# Antibody mutants against an Acinetobacter ASCH domain

The target is an ASCH domain-containing protein from Acinetobacter, and the sequence here may be only one domain of it. The binding site consists mostly of helices and loops, with lysines scattered among polar, acidic and aromatic side chains.

Target sequence: MNIVLSIKPQFTNLILDGSKTIEMRTKIGKNFINGATIIIYSSTPIKAIVATAKINQIQILKKNEITEEHLKKICISEQYFNDYMQEKENCYLIEIKHVKKLDTPLYLKDLRKLGFTAPQSFCYAKECVQNLIDRQL

Starting antibody Fv: VH: EVQLVESGGGLVQPGGSLRLSCAASGYTFSDYTMNWVRQAPGKGLEWMGWISSDGDDTIYADSVKGRFTFSLDTSKSTAYLQMNSLRAEDTAVYYCARKDDGDYLEYWGQGTLVTVSS VL: DIQMTQSPSSLSASVGDRVTITCKASQNIGLGLAWYQQKPGKAPKALIYSGYYLHSGVPYRFSGSGSGTDFTLTISSLQPEDFATYYCQQYFYRRKTFGQGTKVEIK

Predicted structure:
């Protein structure tokens, strides 16, 4: 089951250039497993699927176990982390690998014709969306 | 068309309670987080917090934490703001606002006035 | 919390003037900045998102610029309907912050 992740454009750019290798979340789904395919949706203002990747591993860590090295790989400041983790105890560090940029982004206006709705956090890809991605790769 | 309609405002005495409603239409209610923003007369906008679409996650601004509670009734596509221990400083127009996928507040209701006065 | 400071607090201008409003964030917010217009007795209306993108239906005389900590809203030729209060708002962090507002009055 392929996972569509909604990620802000500044962070998707960092994934694409290789700087960001970890995506941090406080909530994930049951199909977030090693080897699962991630479909990267870059949110407003881009509003497009721009890449795919694979989950290498997921670590569940307490807030106080997050190091500066983690923050470097997540590509967030300590300020951003503290805001994100306010009143949270645990987070999920989703390590990603094998990032593949699409030759042409799949824009939301076209994806809507297939019944796609941009997720607030994540959703699971329908077959029709996956077929469009497969044609690119 | 996305529409947000607040209701339940009115006059209340200090120490009292009031519940505001935000009826949503024109979109899938369970897909989007709801924000609350207030504005005291002659003052600026104050973000009060948000509630996730499944109701499991909330953030409250420090000014209202402990006194105000956000909730949802998904079957009615309605968000609620329960206000307790009201103070004169809580006199304001209260707005609900829905974010887009990029977190700016794209849609706003018309607001409902709450007046806290003896 | 991140503080958002607008300048000026108010201004008076004539129809046709170029108006510039600034917004300064206490920490880097990237492009996570929106501008809102609010007329008396009305709800705020989104003008600009992601620092410089126009929201649907917003006239081209409005523009945004900046990134990081320093942002500017510009009205290239002020119109009578632009009499309003303008707010910046950061949404880079989960806890949102509005600027204090800038009231634009027509001379």
């Amino acid at each position: 089951m392929n996972i569509v992740l909604s990620i802000k454009p500044q962070f998707t750019n960092l994934i694409l250039d290789g700087s960001k290798t970890i995506e941090m979340r406080t909530k994930i789904g049951k199909n977030f497993i090693n080897g699962a395919t991630i479909i990267i949706y870059s949110s407003t203002p881009i509003k497009a699927i721009v890449a795919t990747a694979k989950i290498n591993q997921i670590q569940i860590l307490k807030k106080n176990e997050i190091t500066e090295e983690h923050l470097k790989k997540i590509c967030i400041s300590e300020q951003y982390f503290n805001d994100y983790m306010q009143e949270k105890e645990n987070c999920y560090l989703i390590e990603i690998k094998h990032v593949k940029k699409l030759d042409t982004p799949l824009y939301l206006k076209d994806l809507r014709k297939l019944g796609f709705t941009a997720p607030q956090s994540f959703c699971y890809a329908k077959e029709c969306v996956q077929n469009l991605i497969d044609r690119q790769l | 068309e996305v529409q947000l309609v607040e209701s339940g405002g009115g006059l209340v005495q200090p120490g009292g309670s009031l519940r505001l409603s935000c009826a949503a239409s024109g979109y899938t209610f369970s897909d989007y987080t709801m924000n609350w923003v207030r504005q005291a007369p002659g003052k600026g906008l104050e973000w009060m917090g948000w509630i996730s679409s499944d109701g499991d996650d909330t953030i409250y601004a420090d000014s209202v934490k402990g006194r105000f509670t956000f909730s949802l009734d998904t079957s009615k596509s309605t968000a609620y703001l329960q206000m307790n221990s009201l103070r004169a400083e809580d006199t304001a127009v209260y707005y609900c606002a829905r974010k887009d996928d990029g977190d700016y507040l794209e849609y706003w209701g018309q607001g409902t006035l709450v007046t806290v006065s003896s | 919390d991140i503080q958002m400071t607008q300048s000026p607090s108010s201004l008076s201008a004539s129809v046709g003037d170029r108006v510039t409003i600034t917004c300064k964030a206490s920490q880097n917010i990237g492009l996570g900045l929106a501008w809102y217009q609010q007329k008396p007795g009305k709800a705020p209306k989104a003008l600009i998102y992601s620092g410089y993108y126009l929201h649907s239906g917003v006239p081209y005389r409005f523009s945004g610029s900046g990134s990081g900590t320093d942002f500017t809203l510009t009205i290239s030729s002020l119109q009578p309907e632009d009499f309003a209060t303008y707010y910046c708002q950061q949404y880079f962090y989960r806890r949102k912050t509005f600027g204090q507002g800038t009231k634009v009055e027509i001379k």

All structures are computer models, and the effect of each replacement on binding is calculated, not measured. Numbering runs sequentially along each chain, without an antibody scheme. Binder residues are labelled heavy or light, and all others belong to the target.

## CDR-H3 and the surrounding loops

The first mutant is heavy G102H, at a CDR-H3 glycine that only grazes target Ser43 and Thr44. The modelled interface deteriorates sharply, and the starting design stays. No reliable bound structure emerges, so there are no new contacts to read. The loop may lack room for histidine, or it may need glycine's backbone freedom.

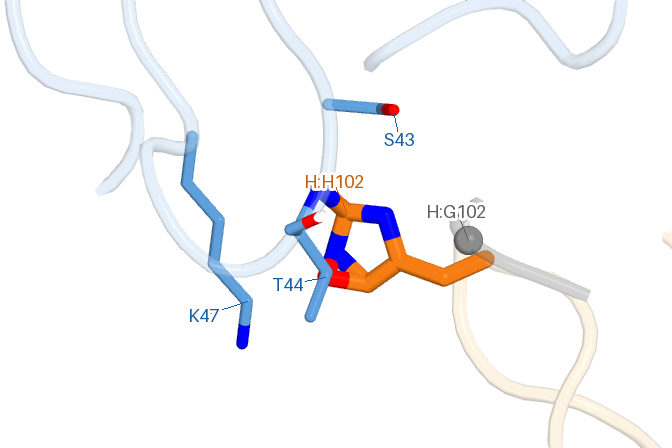
Heavy G102H beside target Ser43, Thr44 and Lys47, with the old side chain gray, the new one orange and target residues blue. The close-ups each come from a single predicted structure, whose polar contacts are dashed; a bond that most other predictions lack is treated as absent in the text.

The next mutant combines heavy T33N, light G30Y and light R94L. Heavy Thr33 brushes target Gln120, and light Gly30 has no lasting contact. Light Arg94 packs against Tyr84, hydrogen bonds to that residue's backbone and reaches Asp83 through its own backbone, with Lys88 nearby.

The modelled interaction gets stronger, making this the best design so far. Heavy Asn33 rests against Gln120, while light Tyr30 finds no steady partner. Light Leu94 keeps the Asp83 bond and the Tyr84 packing but drops the bond to Tyr84. Elsewhere, heavy Ile59 meets Gln86 and heavy Asp100 forms a salt bridge with Lys47. Removing a positive charge beside Lys88 plausibly helps, though no single replacement can take the credit.

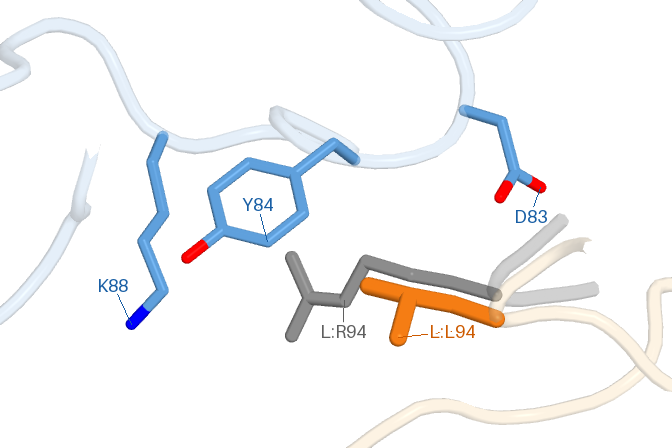
Light R94L with target Asp83, Tyr84 and Lys88.

Heavy D101L replaces an aspartate that hydrogen bonds to target Tyr41 and Thr44 and lies against Tyr41 and Ala118. The modelled interaction gets weaker, so the aspartate stays. Leucine retains only the Ala118 contact, and heavy Lys99 loses its bond to Gln120. Other heavy residues gain links to Gln120 and Lys27, but these apparently do not make up for the lost polar contacts.

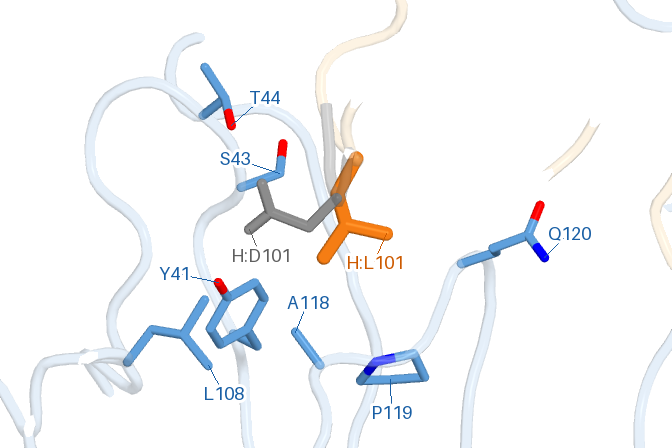
Heavy D101L among target residues including Tyr41, Thr44 and Ala118.

Light S50T adds a methyl group to a CDR-L2 serine resting on target Pro45. The modelled interface deteriorates, and the replacement is dropped. Threonine still touches Pro45, while light Phe92 loses Gln10 and heavy Asp31 gains a backbone bond to Gln120. The branched side chain may nudge neighbouring loops, but the local contact does not explain the result.

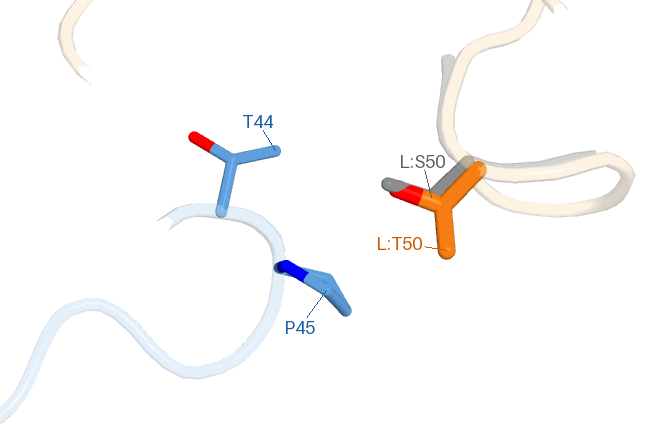
Light S50T next to target Thr44 and Pro45.

## CDR-L3 and the helix around target Asp83

Heavy D31E, heavy D57N and light Y93E come together. Heavy Asp31 skims target Thr117 and Gln120, heavy Asp57 pairs with Lys88, and light Tyr93 lies across Gln79, Tyr80 and Asp83. The modelled interaction gets much weaker, and the mutant is set aside. With no dependable pose, the reasons are inferred: asparagine cannot keep the Lys88 salt bridge, and glutamate at light 93 trades ring packing for a negative charge near Asp83.

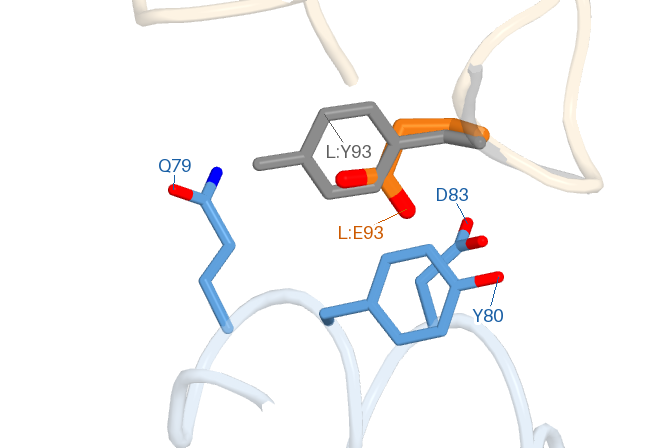
Light Y93E, laid onto the earlier design's pose, with target Gln79, Tyr80 and Asp83.

Another mutant carries light Y53I, Y93D and L94I. Light Tyr53 sits against target Pro45, light Tyr93 covers Gln79, Tyr80 and Asp83, and light Leu94 contacts Asp83 and Tyr84. Here the modelled interface deteriorates severely, and nothing is carried forward. The binder has no convincing placement. Losing aromatic surface and putting an acid near Asp83 are possible causes, though isoleucine's branching near the backbone could also matter.

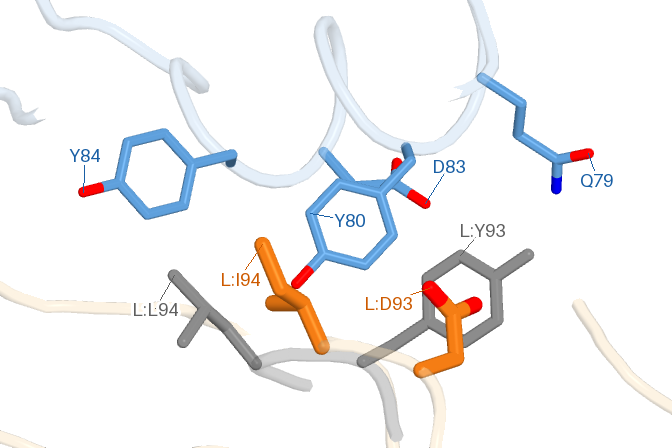
Light Y93D and L94I with target Gln79, Tyr80, Asp83 and Tyr84.

Heavy D101R is next, with light Y91F and light L94I. Heavy Asp101 engages target Tyr41, Thr44 and Ala118, light Tyr91 makes a backbone hydrogen bond to Lys8, and light Leu94 meets Asp83 and Tyr84. The result is a far weaker modelled interaction, so the best design so far stands. The pose is too uncertain to assign contacts. A long cation in place of a short, hydrogen-bonding acid is a reasonable suspect, but its effect cannot be separated from the others.

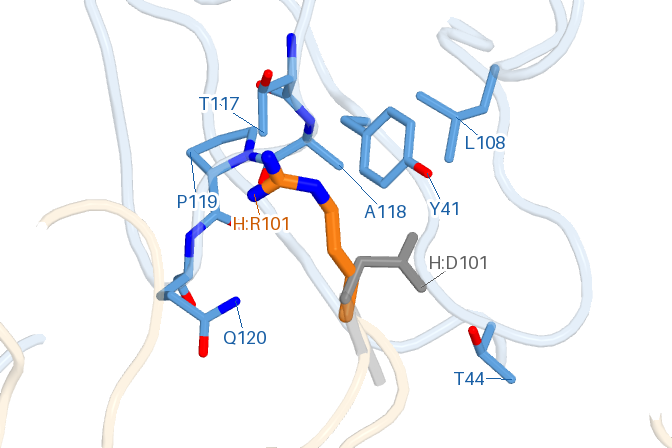
Heavy D101R, laid onto the earlier design's pose, near target Tyr41, Thr44 and Ala118.

The following mutant joins heavy D100W, light Y93I and light R95T. Heavy Asp100 bonds to target Thr44 and pairs with Lys47, while light Tyr93 spans Gln79, Tyr80 and Asp83. Light Arg95 leans on Gln86 and makes a backbone bond to Asp83.

The modelled interface deteriorates, and the mutant is not kept. Heavy Trp100 lies against Lys47 without the aspartate's polar links, and light Ile93 no longer reaches Gln79. Light Thr95 keeps the backbone bond and adds hydrogen bonds to Asp83 and Gln86. Light Gln27 and light Phe92 lose Gln79 and Gln10, respectively. The lost packing and salt bridge may outweigh the new bonds.

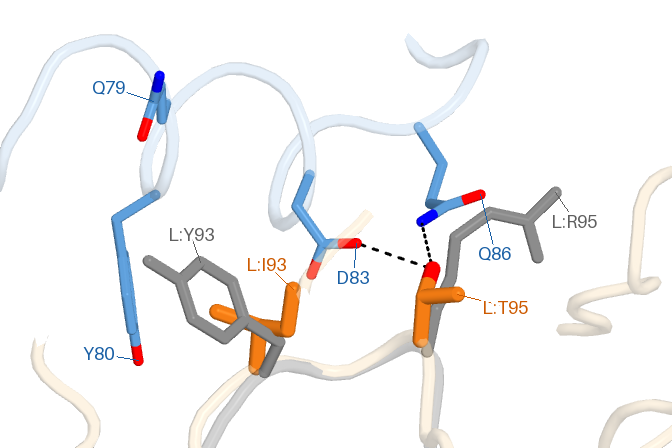
Light Y93I and R95T with target Gln79, Tyr80, Asp83 and Gln86.

## Around target Gln120, Lys8 and Tyr84

Heavy S53N changes a CDR-H2 serine that has no persistent contact with the target. The modelled interface improves, and this becomes the best design so far. The asparagine only just reaches Gln120, while heavy Asn33 gains a backbone hydrogen bond to that residue and heavy Asp100 loses its Lys47 salt bridge. The benefit may be indirect, through the way the heavy loops settle around Gln120.

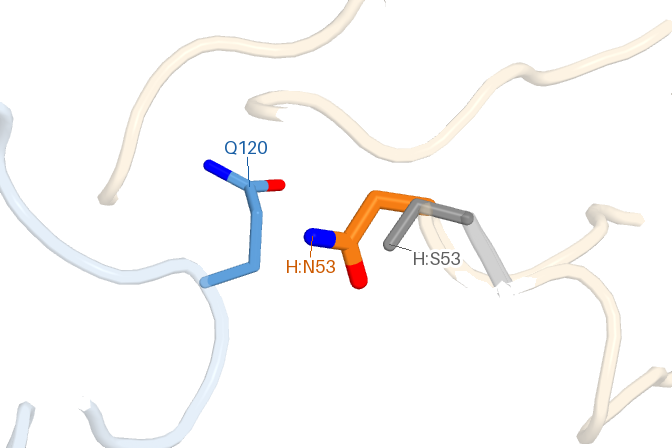
Heavy S53N near target Gln120.

Light G32D puts an acid in place of a CDR-L1 glycine with no steady target partner. With it the modelled interaction gets stronger, and the replacement is carried forward. Light Asp32 forms a salt bridge with Lys8 and a hydrogen bond to Gln10. Light Tyr30 now packs against Gln10, and light Phe92 against Lys8. The carboxylate probably fills an unused space with a charge that complements the lysine.

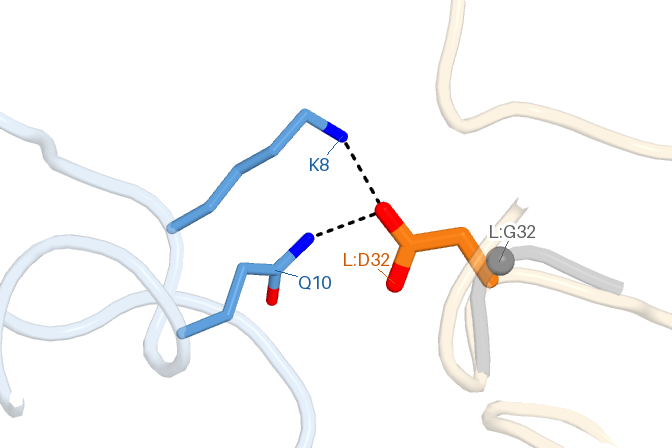
Light G32D with target Lys8 and Gln10.

Light L94N exchanges the leucine that rests on target Tyr84 and bonds through its backbone to Asp83. The modelled interaction is essentially unchanged, so leucine stays. Asparagine keeps the Asp83 bond and swaps the packing for a hydrogen bond to the Tyr84 backbone, while heavy Tyr32 loses Thr117. The two ways of engaging Tyr84 appear roughly equivalent.

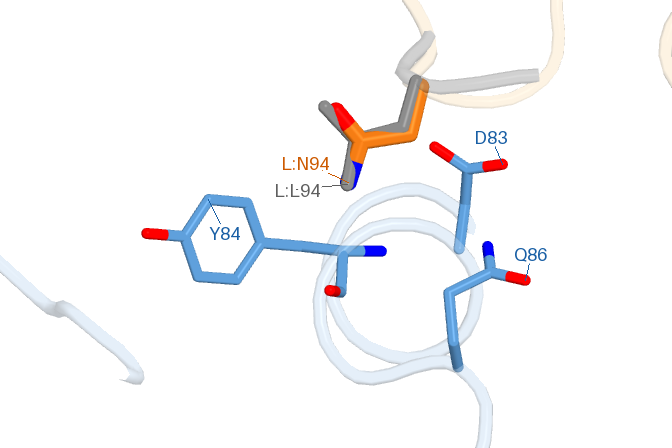
Light L94N with target Asp83, Tyr84 and Gln86.

Heavy N33V replaces the asparagine that packs against target Gln120 and makes a backbone bond to it. The modelled interface holds about level, and asparagine is retained. Valine keeps the packing without the bond, while heavy Tyr32 loses Thr117 and light Phe92 loses Lys8. This suggests that the amide itself matters little here.

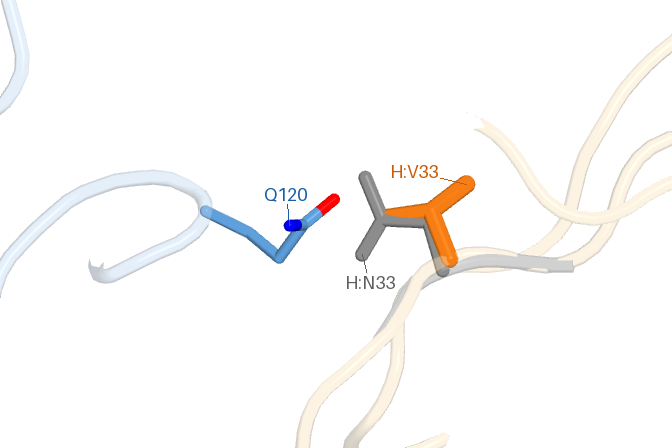
Heavy N33V beside target Gln120.

Light Y91F, now alone, removes the hydroxyl from a residue whose backbone bonds to target Lys8. There is little change in the modelled interaction, and tyrosine stays. The backbone bond persists, heavy Asn33 gains a hydrogen bond to Gln120, and heavy Asp100 regains Lys47. The hydroxyl looks dispensable, which points toward heavy D101R or light L94I as the trouble in the earlier combination, although the background has since changed.

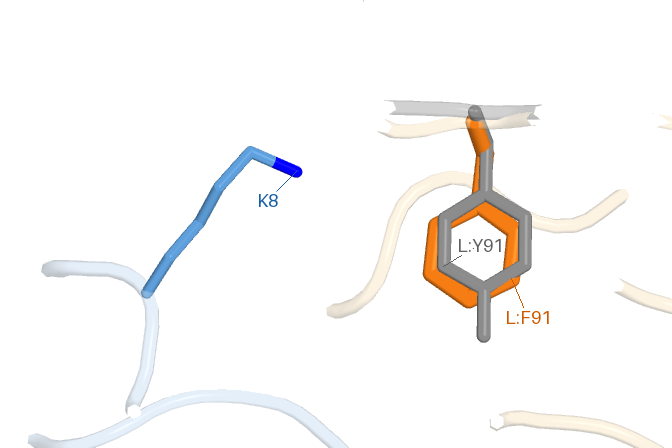
Light Y91F beside target Lys8.

Light Y91D puts a carboxylate in place of the same tyrosine, with its backbone bond to Lys8. The modelled interaction gets weaker, and the replacement is discarded. That bond survives and heavy Asp100 regains Lys47, but no salt bridge joins the new aspartate to Lys8. Heavy Ile59 loses Gln86, and light Arg95 loses its backbone bond to Asp83. Since phenylalanine is tolerated, the ring may support the shape of CDR-L3.

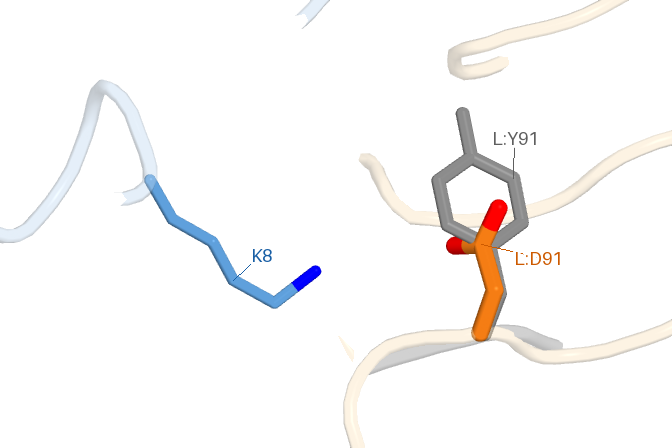
Light Y91D beside target Lys8.

## The whole interface

The overall best design carries heavy T33N and S53N with light G30Y, G32D and R94L. Its modelled interaction is far stronger than that of the start, and its interface is predicted with confidence.

Final sequence: VH: EVQLVESGGGLVQPGGSLRLSCAASGYTFSDYNMNWVRQAPGKGLEWMGWISNDGDDTIYADSVKGRFTFSLDTSKSTAYLQMNSLRAEDTAVYYCARKDDGDYLEYWGQGTLVTVSS VL: DIQMTQSPSSLSASVGDRVTITCKASQNIYLDLAWYQQKPGKAPKALIYSGYYLHSGVPYRFSGSGSGTDFTLTISSLQPEDFATYYCQQYFYLRKTFGQGTKVEIK

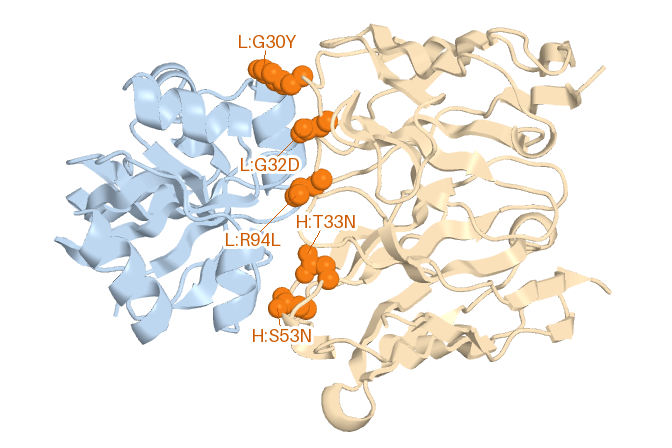
The final complex, with the target pale blue, the binder pale orange and side chains that differ from the start as orange spheres.

The predictions favor acids that can reach the target's lysines: light Asp32 and heavy Asp103 at Lys8, heavy Asp54 and heavy Asp56 at Lys27, and heavy Asp57 at Lys88. Of these, only light Asp32 is tested in isolation. Aromatic rings supply much of the packing, with light Tyr49 and light Tyr53 on Pro45, light Phe92 on Phe11 and Tyr80, and light Tyr93 along the Asp83 helix. Near Gln120, the models prefer asparagine to serine at heavy 53 and accept asparagine or valine at heavy 33. Leucine or asparagine suits light 94, and tyrosine or phenylalanine suits light 91.

The predictions also favor keeping heavy Asp101, heavy Gly102 and light Ser50, where leucine, histidine and threonine, respectively, weaken the modelled interaction. Aspartate at light 91 is likewise best avoided. Replacing light Tyr93, especially with an acid, and placing isoleucine at light 94 both look risky, though that evidence comes only from combined replacements.